Interviewer: The target is the small ribosomal subunit protein uS10 from the Parcubacteria group, with this sequence: MPKAPLKLKRVSKPAIPKIPKAEEVTSHLRIRVRAYESKILDLSVKQIIDTALRYDAKVRGPMVLPTEIKKYTVNRAAFIYKNAREQFEMRIHKRLIDIMNPTPKIIESLTNLSLPSGVNIDVKLI

The starting design is a 69-residue minibinder: DEEENRRRILRRFMRVFIEMIPRYFRRGVDSEEILRVLERFLKRRSPREYRRMRRLFRRVIREFEEEER

Backbone model:
Amino acid sequence: MPKAPLKLKRVSKPAIPKIPKAEEVTSHLRIRVRAYESKILDLSVKQIIDTALRYDAKVRGPMVLPTEIKKYTVNRAAFIYKNAREQFEMRIHKRLIDIMNPTPKIIESLTNLSLPSGVNIDVKLI
Amino acid sequence: DEEENRRRILRRFMRVFIEMIPRYFRRGVDSEEILRVLERFLKRRSPREYRRMRRLFRRVIREFEEEER
Repeated sequence: MPKAPLKLKRVSKPAIPKIPKAEEVTSHLRIRVRAYESKILDLSVKQIIDTALRYDAKVRGPMVLPTEIKKYTVNRAAFIYKNAREQFEMRIHKRLIDIMNPTPKIIESLTNLSLPSGVNIDVKLI
Repeated sequence: DEEENRRRILRRFMRVFIEMIPRYFRRGVDSEEILRVLERFLKRRSPREYRRMRRLFRRVIREFEEEER
């Protein structure tokens, strides 16, 4: 039985015959929140997390993602003052929230949230 | 525009919920709870399509229950 030990070890470690509902956390609701203002972003993130915690969900985050900076140059004064430039920065703030094993109640509750109009949400199942 | 944003959010969450349905069944979530949530999504998304989609979802869930026996 030269090779049986390796195969027996894999068999001798049978996965739980019935998968317990909490053991295999393979489904995460991943929520990416974006906004041009960090204040409304952080308020929205708090609402999402509070809602999830209210229904006893396990929440990972919020994680801060790199801020995207867009620069715009406006030449309004350029017709009169040739070297006068105005630059505007638009910053896109991003947060990531993972909710583990979302129940039907949690998903429905999240859709009922009243979020500010400047907040963009992407949702994925991973 | 705010109404449009709300509809986009609803659509994204509904898609995720539908993907979760097989996992809910395996974990013993009551099929009536799943149907109630789906029906609320459908009513909010498109009341005109509500009856057609409701019948489809109930049929799919019933077939899923019979196969899991």

Where do they meet?

Designer: Mainly along the target's helix from P104 to N112, the loop before it, and the strand from N120 to L125. The binder's first helix lays F13, V16, F17, M20 and Y24 across this largely nonpolar surface, while its second runs beside the target helix. Every structure and outcome here is a computed prediction, and none is a laboratory measurement.

Interviewer: What happens with E33->F and R44->S together?

Designer: The design is less likely to bind, by the model. Both positions are on the binder's second helix, where E33 rests against target P104 and R44 hydrogen-bonds to target T111 and N112. Serine may be too short to keep those bonds, but the variant has no reliable placement, and neither change can be singled out. The start remains the working design.

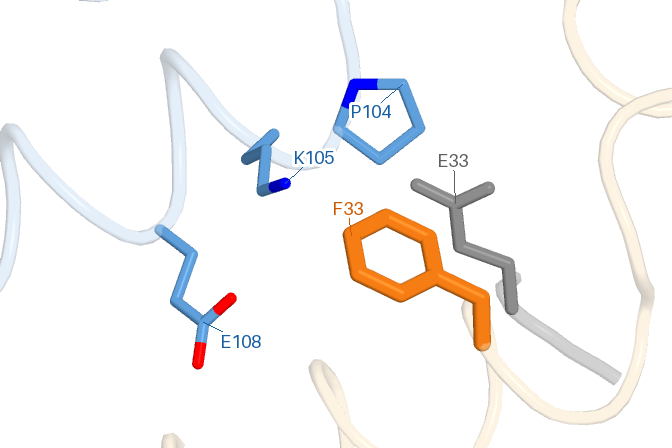
E33->F is shown near target P104, K105 and E108, with the old side chain gray, the new one orange and target residues blue. Each close-up shows one of several predicted models, with close polar atoms joined by dashes; the discussion ignores those that don't recur across predictions.

Interviewer: And M20->I?

Designer: That lowers the predicted chance of binding, so methionine stays. From the first helix, M20 reaches target S27, P102 and L125. With isoleucine, the model cannot settle on a pose. Both residues are hydrophobic, so shape is the likely issue: a long, flexible side chain can fit where a shorter, branched one may not.

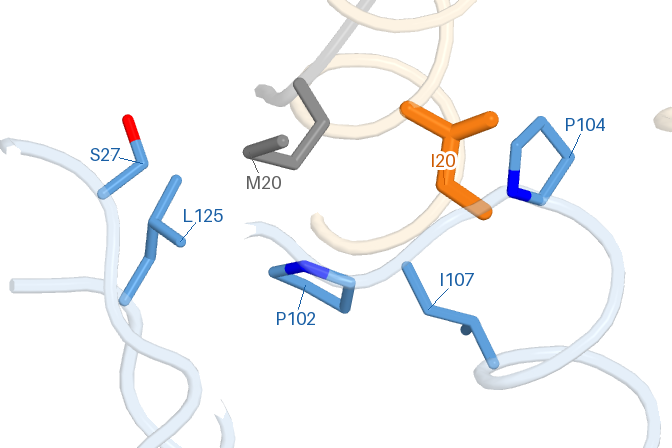
M20->I is laid onto the earlier pose, among target S27, P102, P104, I107 and L125.

Interviewer: How about E33->F with F41->Y?

Designer: By the model, this pair makes binding less likely, and it is dropped. F41, on the second helix, lies against target T111, and tyrosine adds a hydroxyl that may be awkward to accommodate there. However, the new pose is uncertain, and replacing E33 beside target P104 could equally be responsible.

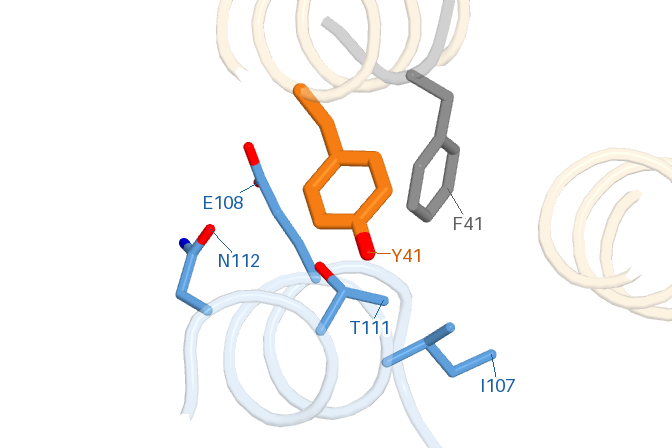
F41->Y is laid onto the earlier pose, near target I107, E108, T111 and N112.

Interviewer: What do Y24->F and V37->L do?

Designer: They leave the design less likely to bind in the prediction, and neither is kept. Binder Y24 covers target P102, T103 and P104 and hydrogen-bonds to the P102 backbone. Phenylalanine has no hydroxyl to offer that bond. Leucine meanwhile adds bulk on the second helix, where V37 meets target E108. Without a dependable pose, both explanations stay open.

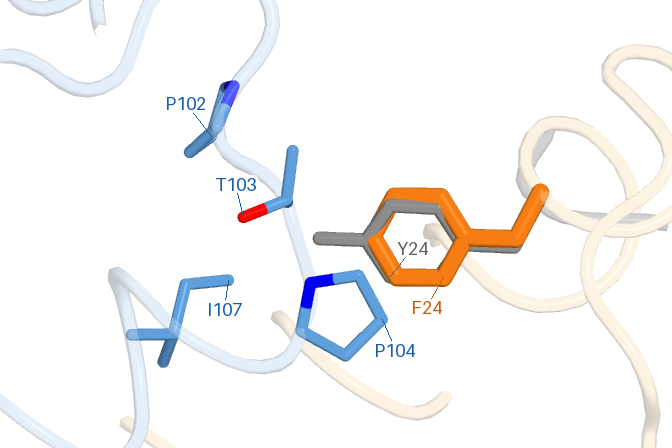
Y24->F is laid onto the earlier pose, beside target P102, T103, P104 and I107.

Interviewer: What about V37->K alone?

Designer: Binding becomes less likely, according to the model, and valine stays. Lysine might seem a natural partner for target E108, but no trustworthy pose emerges. Target P104 and the positive K105 are also nearby, so perhaps a long, charged side chain suits this spot poorly.

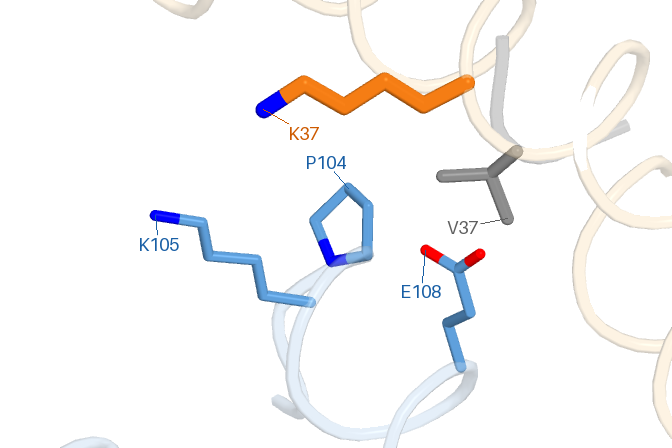
V37->K is laid onto the earlier pose, near target P104, K105 and E108.

Interviewer: Suppose Y24->K comes with R44->Q.

Designer: The model rates that design less likely to bind, so the start still stands. Lysine removes the ring lying over the target's P102 to P104 stretch, and glutamine shortens the side chain that bonds to target T111 and N112. Either could matter, and the placement is too uncertain to say what survives.

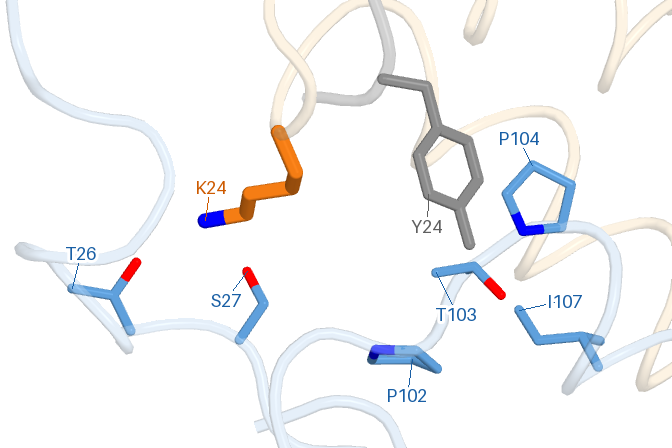
Y24->K is laid onto the earlier pose, with target T26, S27, P102, T103, P104 and I107.

Interviewer: What does R12->Q give?

Designer: A design that is more likely to bind, by the model. On the first helix, R12 forms a salt bridge with target D122. Q12 instead lies against target D122 and V123 and hydrogen-bonds to the backbone of I121 and V123. The pose shifts, and binder R8 takes over the salt bridge. An amide can both donate and accept hydrogen bonds, which plausibly suits the exposed edge of a strand. This becomes the working design.

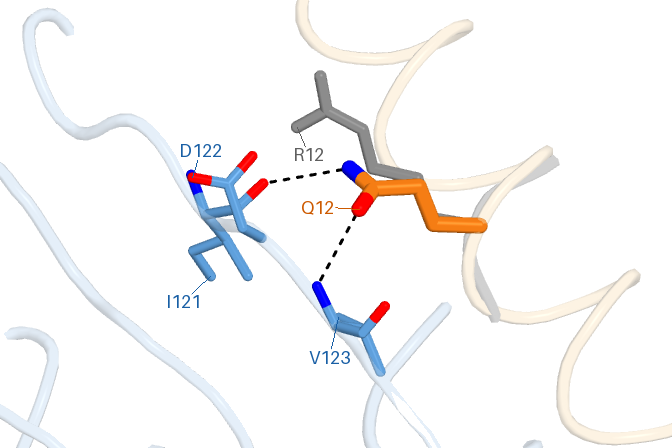
R12->Q is shown by target I121, D122 and V123, with the old binder laid onto the new pose.

Interviewer: Next, F13->E with Y24->Q?

Designer: Predicted binding is far less likely, and both are discarded. Binder F13 sits among target I107, L110, T111 and V123, a mostly hydrophobic patch where burying a charge should be costly. Glutamine also removes the ring beside target P104. The model finds no convincing pose, and the loss cannot be divided between the two changes.

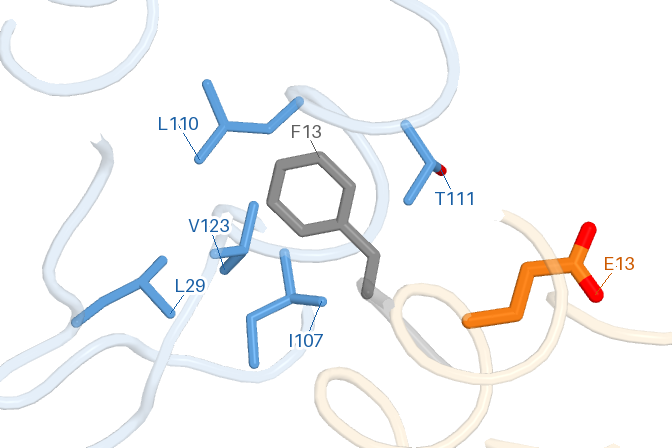
F13->E is laid onto the earlier pose, among target L29, I107, L110, T111 and V123.

Interviewer: And reversing a charge with E2->R?

Designer: The modelled likelihood of binding stays about the same. E2, at the tip of the first helix, only grazes target S117. The pose shifts and arginine finds no lasting partner, so this charge seems to matter little. The change is not carried forward.

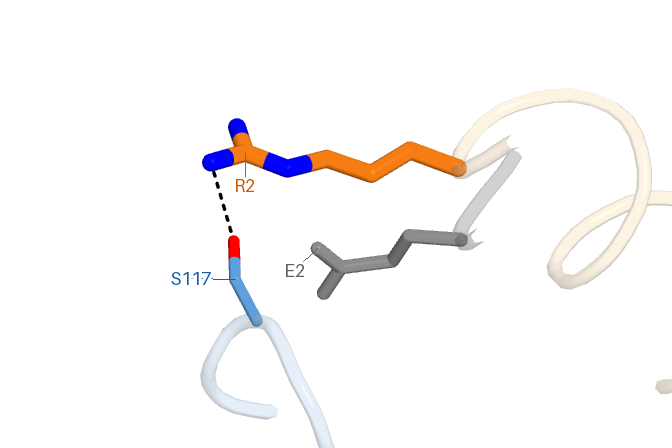
E2->R is shown near target S117, with the old binder laid onto the new pose.

Interviewer: What about E63->M?

Designer: It is about as likely to bind as the working design, by the model, and is not kept. This position is on the binder's third helix, and neither side chain makes sustained contact with the target.

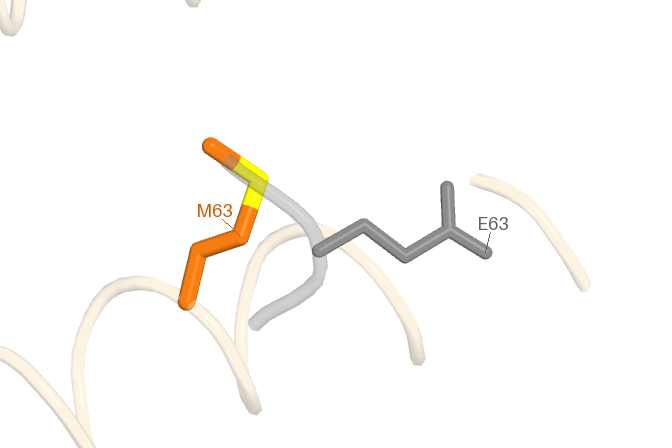
E63->M is shown with the old binder laid onto the new pose and no target residue close enough to draw.

Interviewer: How does R8->N fare?

Designer: The predicted chance of binding is essentially unchanged, and R8 stays. From the first helix, arginine hydrogen-bonds to target N120 and the I121 backbone, besides pairing with D122. Asparagine keeps none of this, so the contacts don't explain the result. Polar bonds at an interface's rim may add little when water can replace them.

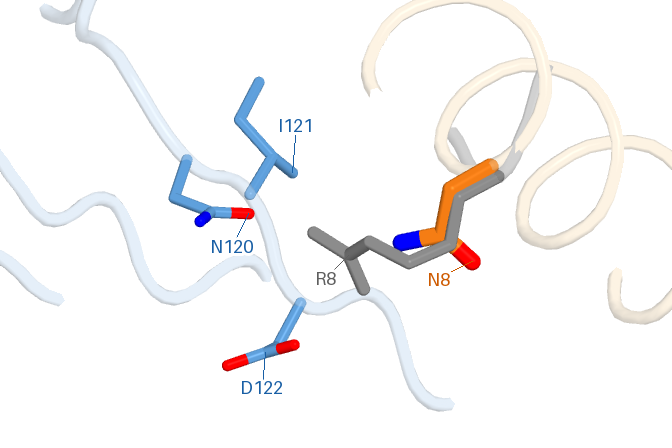
R8->N is shown beside target N120, I121 and D122.

Interviewer: And N5->R?

Designer: Again the model finds binding about equally likely. N5, early in the first helix, hydrogen-bonds to the backbone of target V119. Arginine also reaches the backbone of L115 and P116 in the same loop. But the pose shifts, separating binder L10 from target T111 and loosening binder Q12's contact with target D122. The gains and losses may cancel, and the working design keeps N5.

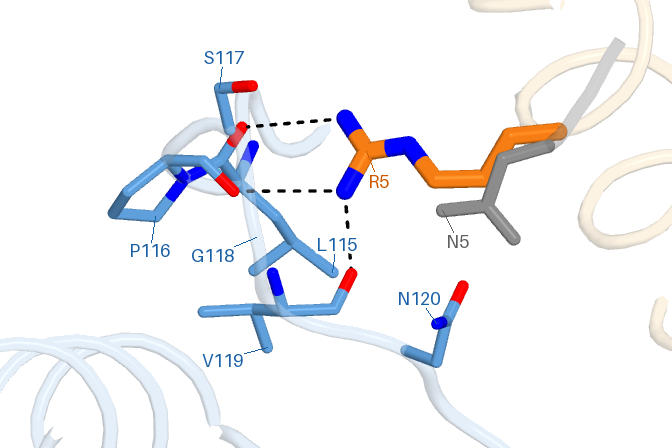
N5->R is shown along target L115, P116, S117, G118, V119 and N120.

Interviewer: What comes of E67->D?

Designer: No real difference in the predicted likelihood of binding. E67, on the third helix, just brushes target K18, outside the main site. The pose shifts and the shorter aspartate has no regular contact, apparently at little cost. E67 stays.

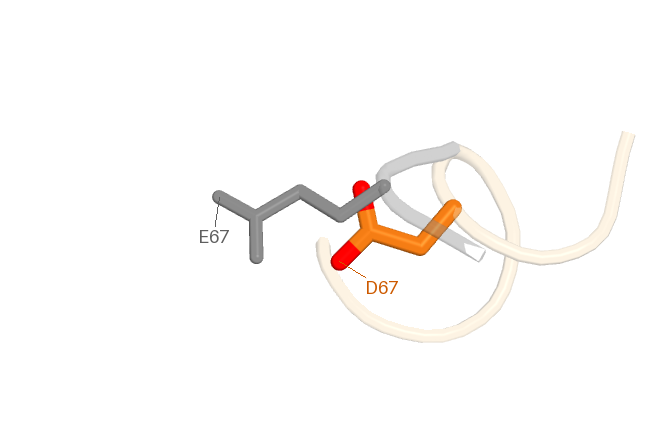
E67->D is shown with the old binder laid onto the new pose and no target residue within drawing range.

Interviewer: What if N5->R is combined with Y24->W?

Designer: Together they make the design more likely to bind, by the model, and both enter the working design. In a shifted pose, binder R5 bonds to the backbone of target L115 and V119. W24 keeps tyrosine's contacts with target P102 to P104, including the backbone bond, and extends to I107. Tryptophan offers a broader ring while still carrying a hydrogen-bond donor. Since N5->R alone is neutral, tryptophan probably matters, though it may need the arginine alongside it.

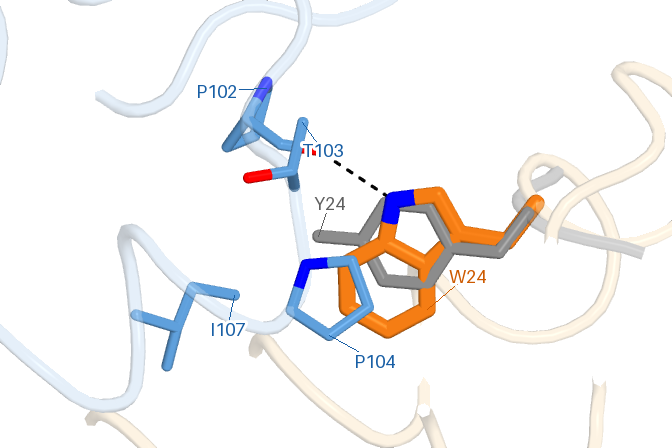
Y24->W is shown against target P102, T103, P104 and I107, with the old binder laid onto the new pose.

Interviewer: How about F41->H with E68->Y?

Designer: The prediction is that this design is less likely to bind, so neither is adopted. Binder F41 now rests on target E108, and histidine keeps that contact while adding a hydrogen bond to it. Position 68, on the third helix, stays clear of the target with either residue. A more polar ring at 41 may be the cost, but the contacts show no loss and the changes are not separated.

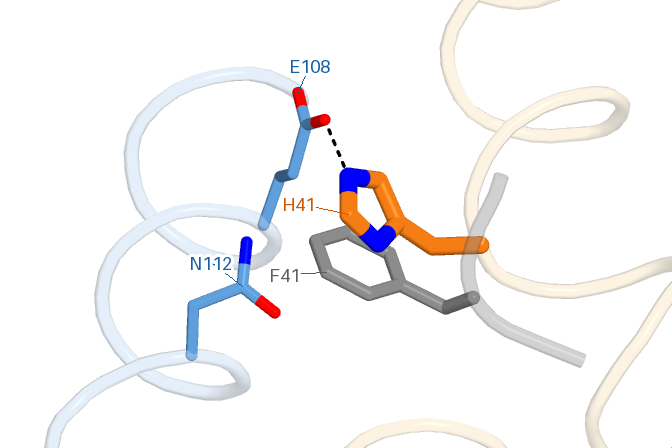
F41->H is shown beside target E108 and N112.

Interviewer: And V37->A?

Designer: By the model, binding is about as likely as before. Binder V37 touches target P104 and E108, while alanine reaches only P104. As the pose shifts, binder R40 loses its salt bridge to target E108 and nears the like-charged K105, and binder Q12 eases off target V123. These losses don't show in the outcome, suggesting some tolerance for a smaller residue here. Valine is retained.

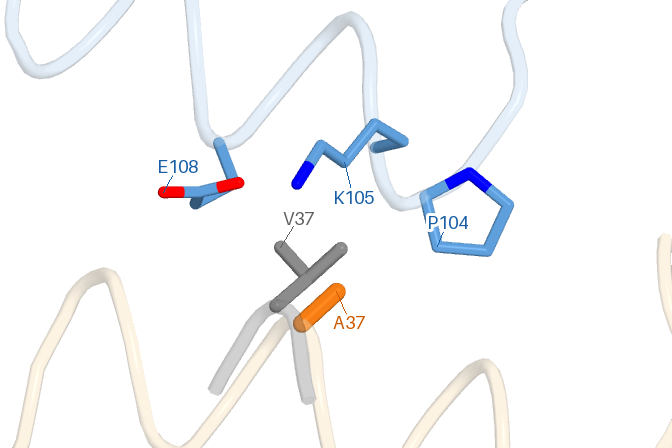
V37->A is shown near target P104, K105 and E108, with the old binder laid onto the new pose.

Interviewer: What does F41->I do?

Designer: It raises the modelled likelihood of binding and joins the working design. Where phenylalanine meets target E108, isoleucine meets both E108 and T111, although binder Q12 gives up its close fit against target V123. A compact, branched hydrophobe may nestle against this turn of the target helix better than a flat ring.

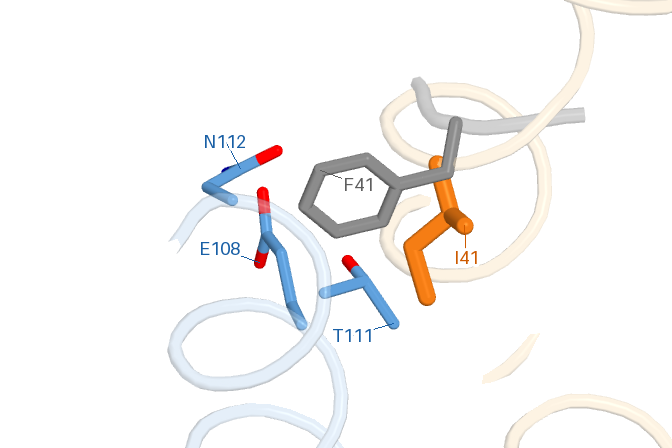
F41->I is shown against target E108, T111 and N112.

Interviewer: And I41->R?

Designer: That design is far less likely to bind, by the model, so isoleucine stays. Arginine keeps the contacts with target E108 and T111 and adds hydrogen bonds to T111 and N112, while binder Q12 regains its fit against target V123. However, binder R45 loses its bond to target N112, and binder R5 its bond to the target P116 backbone. That exchange hardly explains so large a drop. Partly burying a charge next to the binder's other arginines may be the cost.

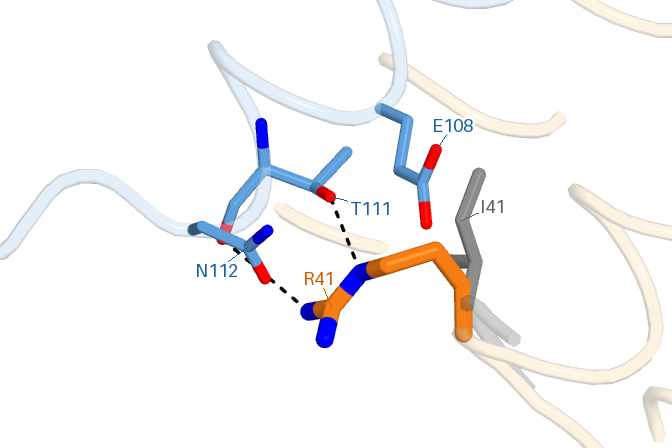
I41->R is shown by target E108, T111 and N112, with the old binder laid onto the new pose.

Interviewer: Which design comes out best overall?

Designer: The one carrying N5->R, R12->Q, Y24->W and F41->I. By the model, it is far more likely to bind than the start, and its interface is confidently predicted. Its sequence is: DEEERRRRILRQFMRVFIEMIPRWFRRGVDSEEILRVLERILKRRSPREYRRMRRLFRRVIREFEEEER

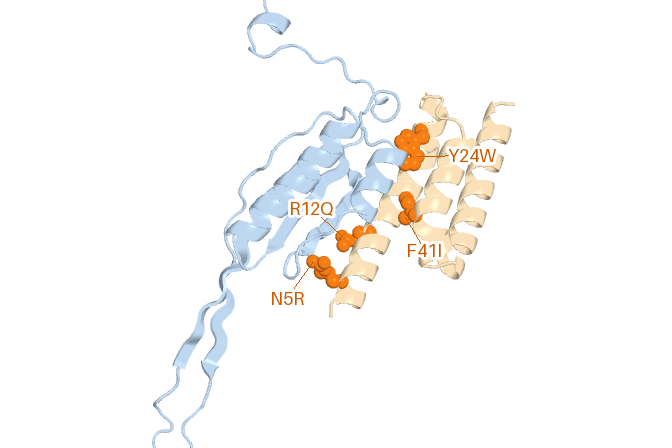
The whole final complex has the target in pale blue, the binder in pale orange and side chains that differ from the start as orange spheres.

Interviewer: So what does this target want from a binder?

Designer: The predictions favor a hydrophobic face on the binder's first helix, with F13, V16, F17 and a flexible M20 covering target L29, P102, I107, L110, V123 and L125. They favor an amide at binder position 12 for the strand's backbone, and a broad ring with a hydrogen-bond donor at 24, seen here alongside R5. On the second helix, they favor a small nonpolar residue at 37 and isoleucine at 41, against target E108 and T111.

They argue against isoleucine at 20, lysine at 37 and especially arginine at 41. Losing the rings at 13 and 24 also looks costly, though that evidence comes from paired changes. The changes at binder positions 2, 8, 63 and 67 make little predicted difference, and extra hydrogen bonds alone do not reliably make binding more likely in the model.